Side-chain replacements in an antibody against a Microbacterium DUF3263 protein

An arginine sits on a helix of our target, offering a positive charge amid tryptophan, methionine and leucine side chains. The target is a DUF3263 domain-containing protein from Microbacterium, and the binder is an antibody Fv. Every structure and binding change here is computed, with no measurement to confirm it.

Target sequence: MPTVPDLFAFENSHPRHTSHKEALIFDELGLRPARYYQLLRHAVMSAEGWALDPMLCRRVLSREAA

Starting antibody: VH: QITLKESGPTLVKPTQTLTLTCTVSGFSLTDYFVNWIRQPPGKALEWLGVIFPDGSKAYNAAFMSRLTITKDNSKNQVVLTMNNMDPVDTATYYCARIDLSGGILGLEYWGQGTLVTVSS VL: DIQMTQSPSSLSASVGDRVTITCKASQDVSSFLAWYQQKPGKAPKLLIYDASKRATGVPDRFSGSGYGTDFTFTISSLQPEDIATYFCQQSFPMPGTFGQGTKLEIK

Here is the predicted structure of the unmutated complex.
Amino acid sequence: MPTVPDLFAFENSHPRHTSHKEALIFDELGLRPARYYQLLRHAVMSAEGWALDPMLCRRVLSREAA
Amino acid sequence: QITLKESGPTLVKPTQTLTLTCTVSGFSLTDYFVNWIRQPPGKALEWLGVIFPDGSKAYNAAFMSRLTITKDNSKNQVVLTMNNMDPVDTATYYCARIDLSGGILGLEYWGQGTLVTVSS
Amino acid sequence: DIQMTQSPSSLSASVGDRVTITCKASQDVSSFLAWYQQKPGKAPKLLIYDASKRATGVPDRFSGSGYGTDFTFTISSLQPEDIATYFCQQSFPMPGTFGQGTKLEIK
């Protein structure tokens, strides 16, 4: 199970959703895309996520609102 | 419609513990952060802390030694507990929620507030 | 902790005047600054978020600008109902610190 820092490092390296990102989600994290985004959403709505990278948290949550 | 409402005692004696409940409606505590803020009479607002959907918390360092925020998702309640109250803690206490579409930490939804007086 | 300093602490102006209030942060807060209006006995009302964006239903006479440490809030043409105290709030990093407020009165 990837950690919050693992999820955030991956998201910072691949900020846009593409078919290439989907393949890397599986190859690097061992996750299906739906599970990845579920875990990412949980992380950006946690004290740990906001302490680690508040800019990423804001960016992810802004995309979800759009 | 989204609402928040603070409830609890309006008078507390020095050294006692304050417990306030914020009851929310129109949204789930599994989806949104809830903040506690207070305002001493005639003074600036002071952010106390936040509870996140997963139950994790962040507190203002000035209050963290005596402040606890908890919640019960099924009851739609967020609870503020503050130990060792002092007359300087007299204030109106608010719970408030951010609006994700209007900025992550912009506090768009506020309760009406409840005045807590700390006096002998 | 990030300190927020507002200027002026009080202000008196006539209906129709352009009003400007400033807020300085002790550290870089990027664009993460909000402005609130508070009338006596009421909870604050969010007017501006992300330094320059109006909250839903806020009249276009209210505006904000700035980035980093220096922020400005403007009422382009003061109306009688704008009598209130105005606060800035930084929201990056945590915790969210508020300015001490500016009391606005009509002459």

Numbering runs sequentially along each chain, not by an antibody scheme. Binder residues are marked heavy-chain or light-chain; all others are the target's. Each variant is compared with its parent sequence, the best so far, and only improvements carry forward.

We begin with heavy-chain L100F and L105F and light-chain V29I and F92L. Heavy-chain Leu100 rests on Met45 and Leu61, heavy-chain Leu105 grazes Arg58, and light-chain Phe92 covers Pro54 and Met55. The predicted verdict is favorable, and this becomes the parent sequence. Heavy-chain Phe105 now lies against Trp50, Arg58 and Leu61, while the other positions gain no partners. The broader ring plausibly fills that space better, though its contribution is not isolated.

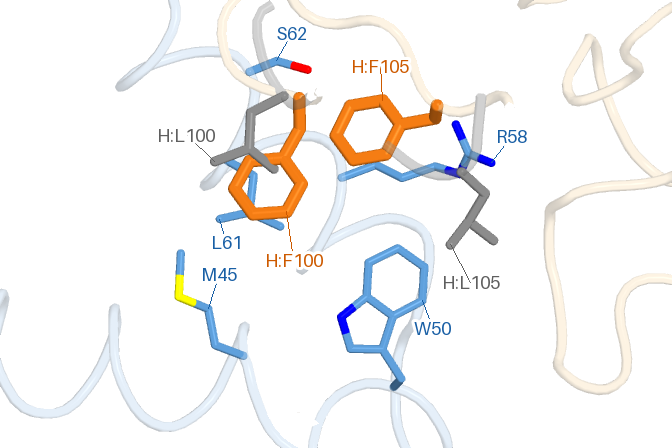
Heavy-chain L105F and L100F near Met45, Trp50, Arg58 and Leu61, with old side chains gray, new ones orange and target residues blue. Dashes in these pictures mark polar contacts in a single prediction; the description keeps to bonds found in a majority of the models.

Next come heavy-chain D31V, F52S and D54T and light-chain M94I. Heavy-chain Phe52 spans Met45, Ser46, Ala47 and Trp50, and light-chain Met94 also meets Trp50. The change seems to hurt predicted binding badly. No reliable complex emerges, so we can only suspect that serine leaves the ring's broad footprint uncovered.

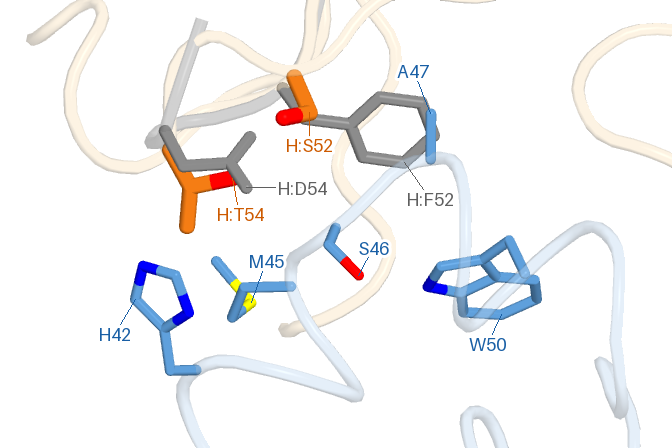
Heavy-chain F52S and D54T near Met45, Ser46 and Trp50.

Now take heavy-chain G106A and light-chain F32Y, S91D and G96F. In the light chain, Phe32 contacts the target's Met55 and Arg58, Ser91 hydrogen-bonds to that arginine, and Gly96 has no steady partner. The modelled binder holds the target more firmly, giving us a new parent sequence. Light-chain Asp91 forms a salt bridge with Arg58, light-chain Phe96 reaches Trp50, and heavy-chain Gly103 gains a backbone hydrogen bond with Ser62. Charge pairing and aromatic packing may both contribute.

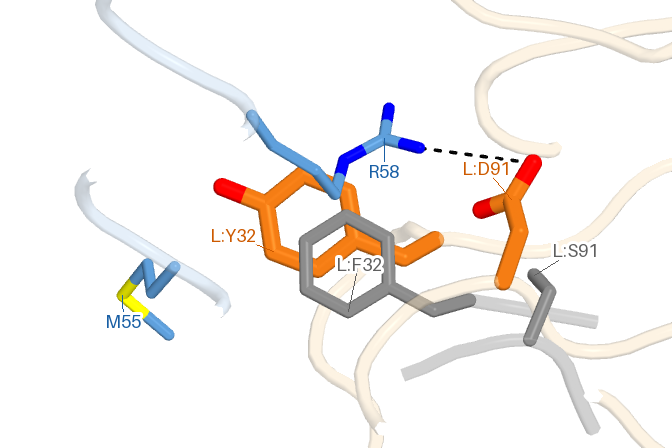
Light-chain F32Y and S91D beside Met55 and Arg58.

Heavy-chain A58W, I104L and F105D and light-chain F96N replace, among other things, both rings recently placed against Trp50. In silico, affinity should fall sharply. Heavy-chain Asp105 pairs with Arg58, but light-chain Asp50 loses its own bridge there, and light-chain Asn96 finds no partner. Heavy-chain Trp58 reaches Trp50 and Ala51, apparently without making up for the missing rings.

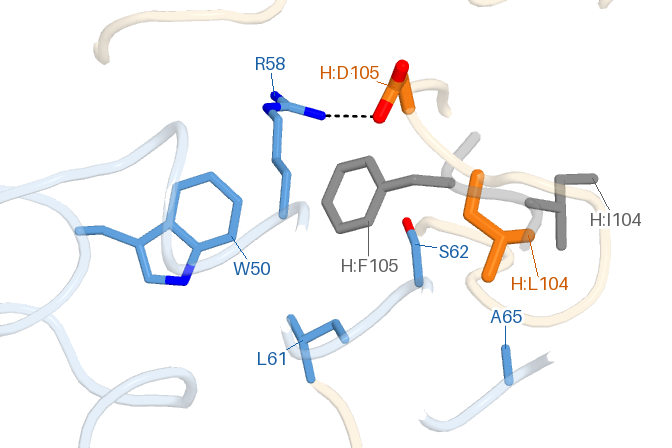
Heavy-chain F105D and I104L near Trp50, Arg58 and Ser62.

Consider heavy-chain G102N and F105E with light-chain Y32L and D91E, where all the old residues except the glycine contact Arg58. Predicted binding is weaker than the parent's. Heavy-chain Glu105 hydrogen-bonds to Ser62 but leaves Trp50 and Leu61, light-chain Leu32 misses Met55, and light-chain Glu91 makes no salt bridge. Extra negative charge seems a poor trade for hydrophobic contact.

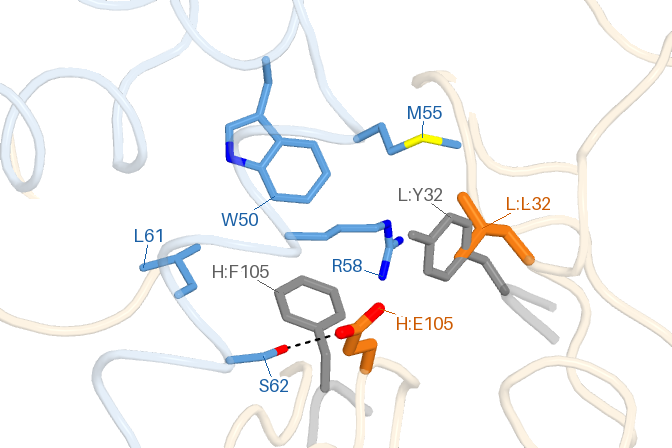
Heavy-chain F105E and light-chain Y32L near Trp50, Met55 and Arg58.

The next variant carries heavy-chain F33L, S56T, A58G and G103I. The old phenylalanine touches Leu61, while the serine and glycine bond to the backbones of Ala47 and Ser62, respectively. The computed verdict is strongly unfavorable. Threonine keeps the Ala47 bond, but the new leucine and isoleucine both lose contact. Perhaps a branched residue cannot adopt the glycine's loop shape.

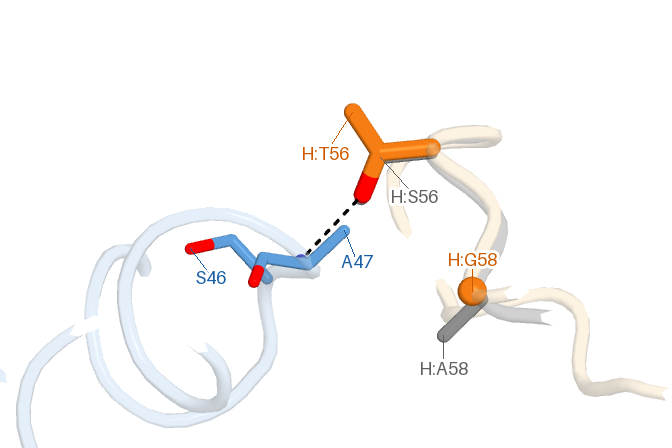
Heavy-chain S56T and A58G beside Ser46 and Ala47.

We turn to heavy-chain D31L and D54T with light-chain D50N and D91N. Both heavy-chain aspartates skim Met45, and both light-chain aspartates form salt bridges with Arg58. This seems to hurt modelled binding. The asparagines still hydrogen-bond to Arg58, which suggests that charge supplies something a neutral amide cannot.

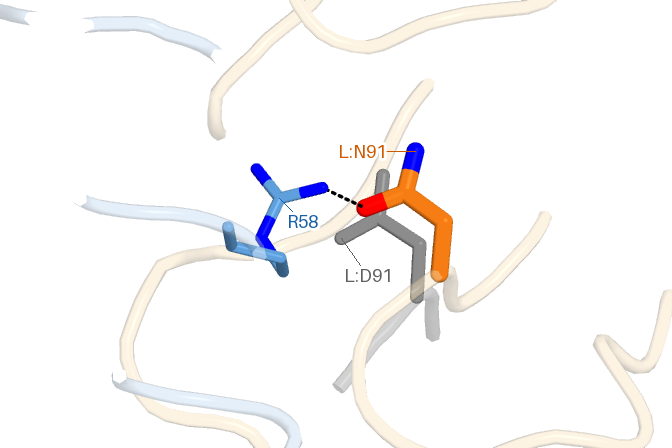
Light-chain D91N beside Arg58.

Heavy-chain D31F, F100E and G103H come with light-chain Y32W. The outgoing phenylalanine covers Met45 and Leu61, the glycine bonds to Ser62, and the tyrosine meets Met55 and Arg58. The binder is predicted to hold less firmly. Heavy-chain Glu100 turns to a salt bridge with Arg41, heavy-chain His103 moves to Arg63, and light-chain Trp32 keeps only Arg58. These contacts probably fail to repay the lost nonpolar packing.

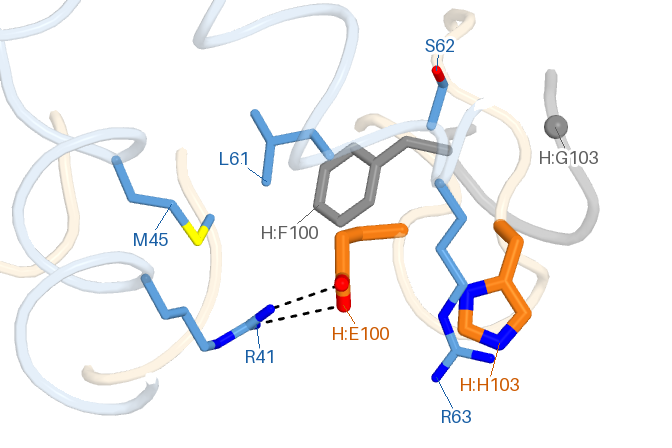
Heavy-chain F100E and G103H near Arg41, Met45, Ser62 and Arg63.

Now we have heavy-chain F52Y, F100S and G103S and light-chain D91L. Both phenylalanines lean on Met45, and the aspartate pairs with Arg58. Computed affinity drops steeply. Heavy-chain Tyr52 keeps the old ring's partners, but heavy-chain Ser100 hardly reaches Met45 or Leu61, and light-chain Leu91 cannot form a salt bridge. Losing packing and charge together is the likely cost.

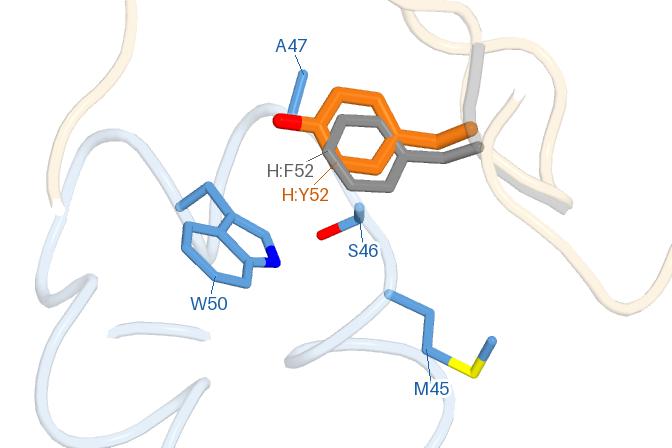
Heavy-chain F52Y against Met45, Ser46, Ala47 and Trp50.

Take heavy-chain V34I and F100L with light-chain S31E and L92G. Of the old residues, only the phenylalanine, on Met45 and Leu61, and the leucine, on Met55, make steady contact. Expected binding is on par with the parent sequence, which stays. Heavy-chain Leu100 retains Met45, while light-chain Gly92 merely brushes the surface, so bulk at the latter position appears dispensable here.

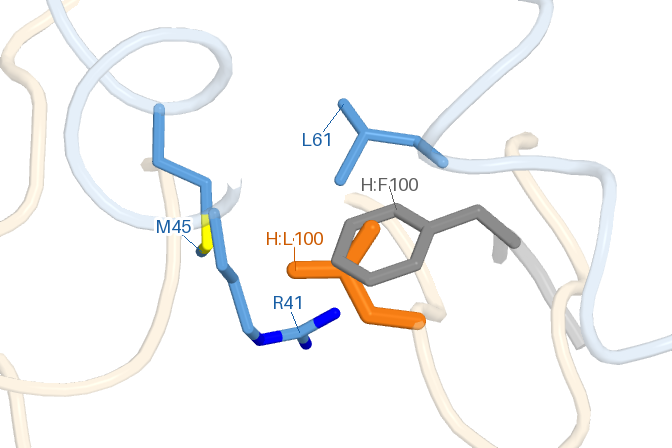
Heavy-chain F100L near Arg41, Met45 and Leu61.

Heavy-chain F33P, F52L, P53R and F105H alter residues that together cover Met45, Trp50 and Leu61. The predicted verdict is heavily unfavorable. The antibody cannot be placed with confidence, so contacts offer no explanation, though removing several hydrophobic rings and moving a proline could disturb both packing and loop shape.

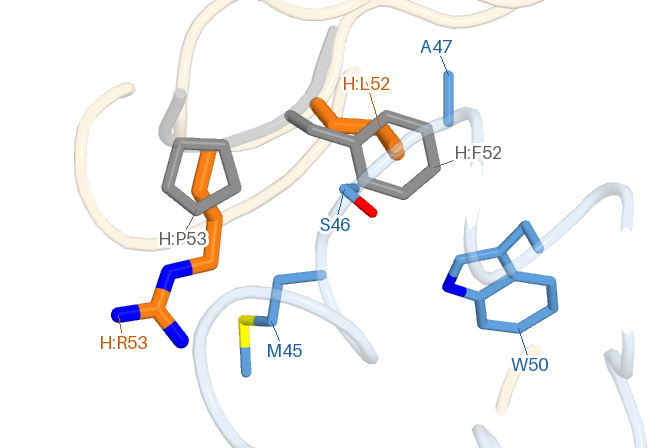
Heavy-chain F52L and P53R near Met45 and Trp50.

Next are heavy-chain F100L and G102S and light-chain Y32F and L92Y. Heavy-chain Phe100 spans Met45 and Leu61, and both light-chain residues touch Met55. The change seems to weaken predicted binding. Heavy-chain Leu100 keeps only Leu61, light-chain Tyr92 adds Pro54, and the Ser62 backbone bond disappears. Similar losses were tolerated earlier, so the cause is unclear.

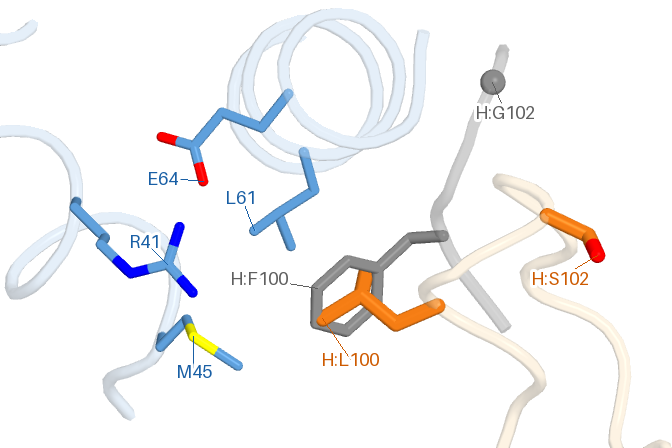
Heavy-chain F100L and G102S near Met45, Leu61 and Glu64.

In heavy-chain F33M, K57T and F100L with light-chain F96Y, the outgoing heavy-chain rings touch Leu61 and the light-chain ring touches Trp50. The modelled binder holds about as firmly, and the parent sequence stays. Heavy-chain Leu100 covers Met45 and Leu61, and heavy-chain Met33 meets Trp50 as light-chain Tyr96 recedes. New packing may offset the loss of the Ser62 bond and the light-chain Asp50 bridge.

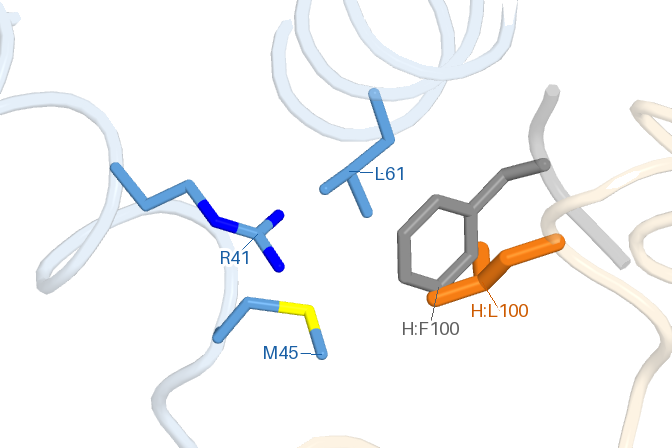
Heavy-chain F100L beside Arg41, Met45 and Leu61.

Consider heavy-chain F52Y, F100L and I104H with light-chain D50E. The phenylalanines share Met45, and the aspartate pairs with Arg58. In silico, this should lower affinity. Heavy-chain Tyr52 again keeps its partners, but light-chain Glu50 disengages and light-chain Met94 leaves Trp50. Glutamate may have the charge for this spot without the fit.

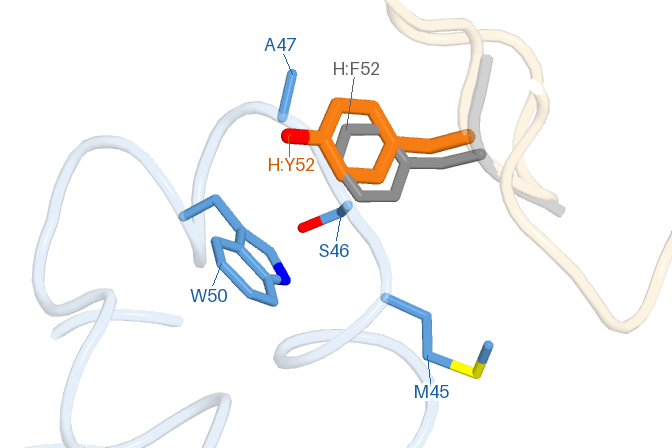
Heavy-chain F52Y beside Met45, Ser46, Ala47 and Trp50.

Heavy-chain F52L, K57E, F100I and F105A replace a lysine skimming Ala47 and the rings over Met45, Trp50 and Leu61. Predicted binding is far weaker than the parent's. Heavy-chain Leu52 loses Trp50, heavy-chain Ile100 loses Met45, and heavy-chain Ala105 retains only Arg58. Smaller side chains presumably cannot span this surface together.

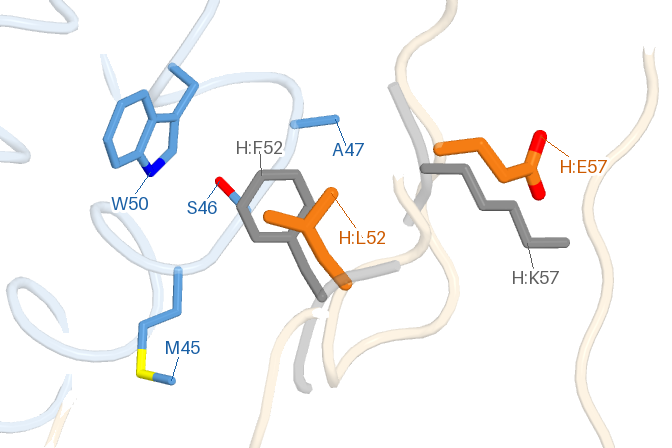
Heavy-chain F52L and K57E near Ala47 and Trp50.

We move to heavy-chain F52H, D54S, S56V and G103S. The phenylalanine stretches from Met45 to Trp50, the serine bonds to Ala47, and the glycine to Ser62. The computed verdict is very unfavorable. With no trustworthy pose, we can only infer that histidine is too polar here, or that valine lacks a useful hydroxyl.

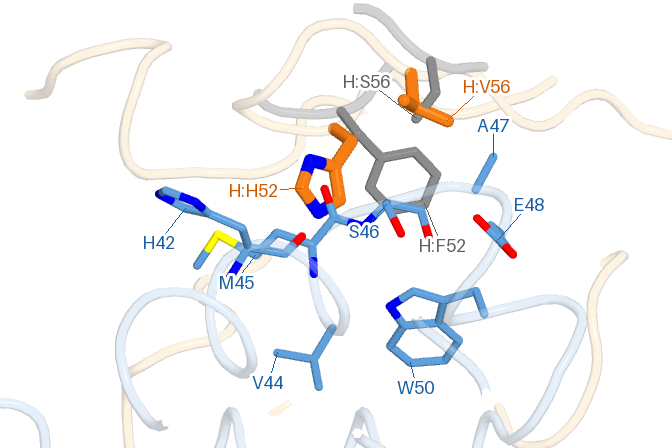
Heavy-chain F52H and S56V, laid onto the parent's pose, near Met45, Ala47 and Trp50.

Now take heavy-chain D54T, F100Y and F105L and light-chain D91E. Both old rings touch Leu61, and the light-chain aspartate pairs with Arg58. The change seems to hurt predicted binding greatly. Heavy-chain Tyr100 keeps its packing and light-chain Glu91 keeps the bridge, but heavy-chain Leu105 loses Trp50 and Leu61. That again points toward a ring at this position.

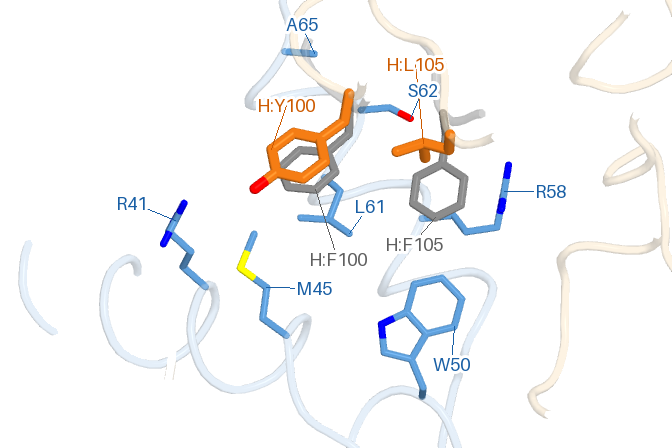
Heavy-chain F100Y and F105L near Met45, Trp50, Arg58 and Leu61.

Heavy-chain F33M, F100L and S101T come with light-chain L92N. The phenylalanines share Leu61, and the light-chain leucine rests on Met55. The binder is expected to hold less firmly. Heavy-chain Leu100 adds Trp50, but heavy-chain Met33 has no steady partner, light-chain Asn92 only grazes Met55, and light-chain Phe96 leaves Trp50. Several small packing losses may add up.

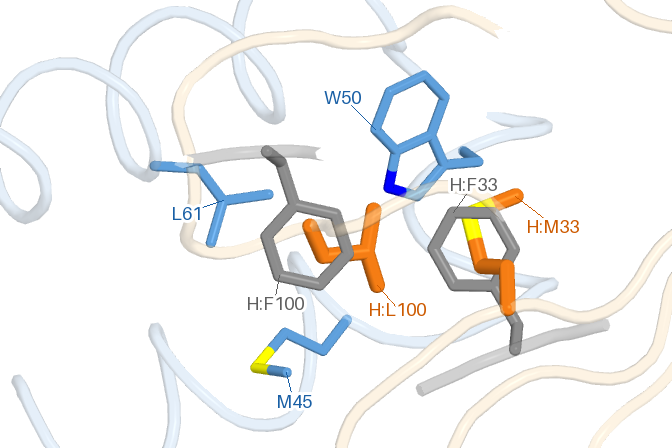
Heavy-chain F100L and F33M near Met45, Trp50 and Leu61, with the parent laid onto the new pose.

The best design overall is therefore the third variant, predicted to bind better than the start and with a confidently modelled interface. It carries heavy-chain L100F, L105F and G106A and light-chain V29I, F32Y, S91D, F92L and G96F.

Final antibody: VH: QITLKESGPTLVKPTQTLTLTCTVSGFSLTDYFVNWIRQPPGKALEWLGVIFPDGSKAYNAAFMSRLTITKDNSKNQVVLTMNNMDPVDTATYYCARIDFSGGIFALEYWGQGTLVTVSS VL: DIQMTQSPSSLSASVGDRVTITCKASQDISSYLAWYQQKPGKAPKLLIYDASKRATGVPDRFSGSGYGTDFTFTISSLQPEDIATYFCQQDLPMPFTFGQGTKLEIK

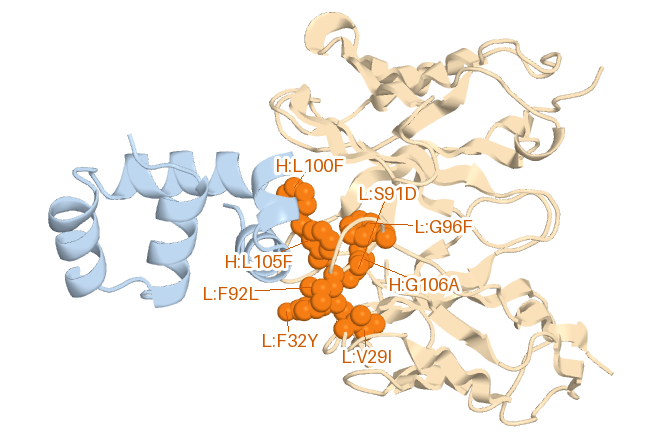
The final complex, with the target pale blue, the binder pale orange and side chains that differ from the start as orange spheres.

So what does this target want? Replacements always come in groups, so each assignment is an inference. The predictions favor phenylalanine at heavy-chain 52, across Met45, Ser46, Ala47 and Trp50, and at heavy-chain 105, against Trp50, Arg58 and Leu61. They favor aspartates at light-chain 50 and 91 to pair with Arg58, flanked by aromatic rings at light-chain 32 and 96 on Met55 and Trp50. Heavy-chain 100 suits a hydrophobic side chain, with leucine sometimes serving as well as phenylalanine. A hydroxyl at heavy-chain 56 and glycine at heavy-chain 103 are worth keeping, although the Ser62 bond itself can be spared. What the predictions discourage is shrinking the central rings, trading them for polar or charged groups even when a new salt bridge results, and neutralizing or lengthening the aspartates that face Arg58.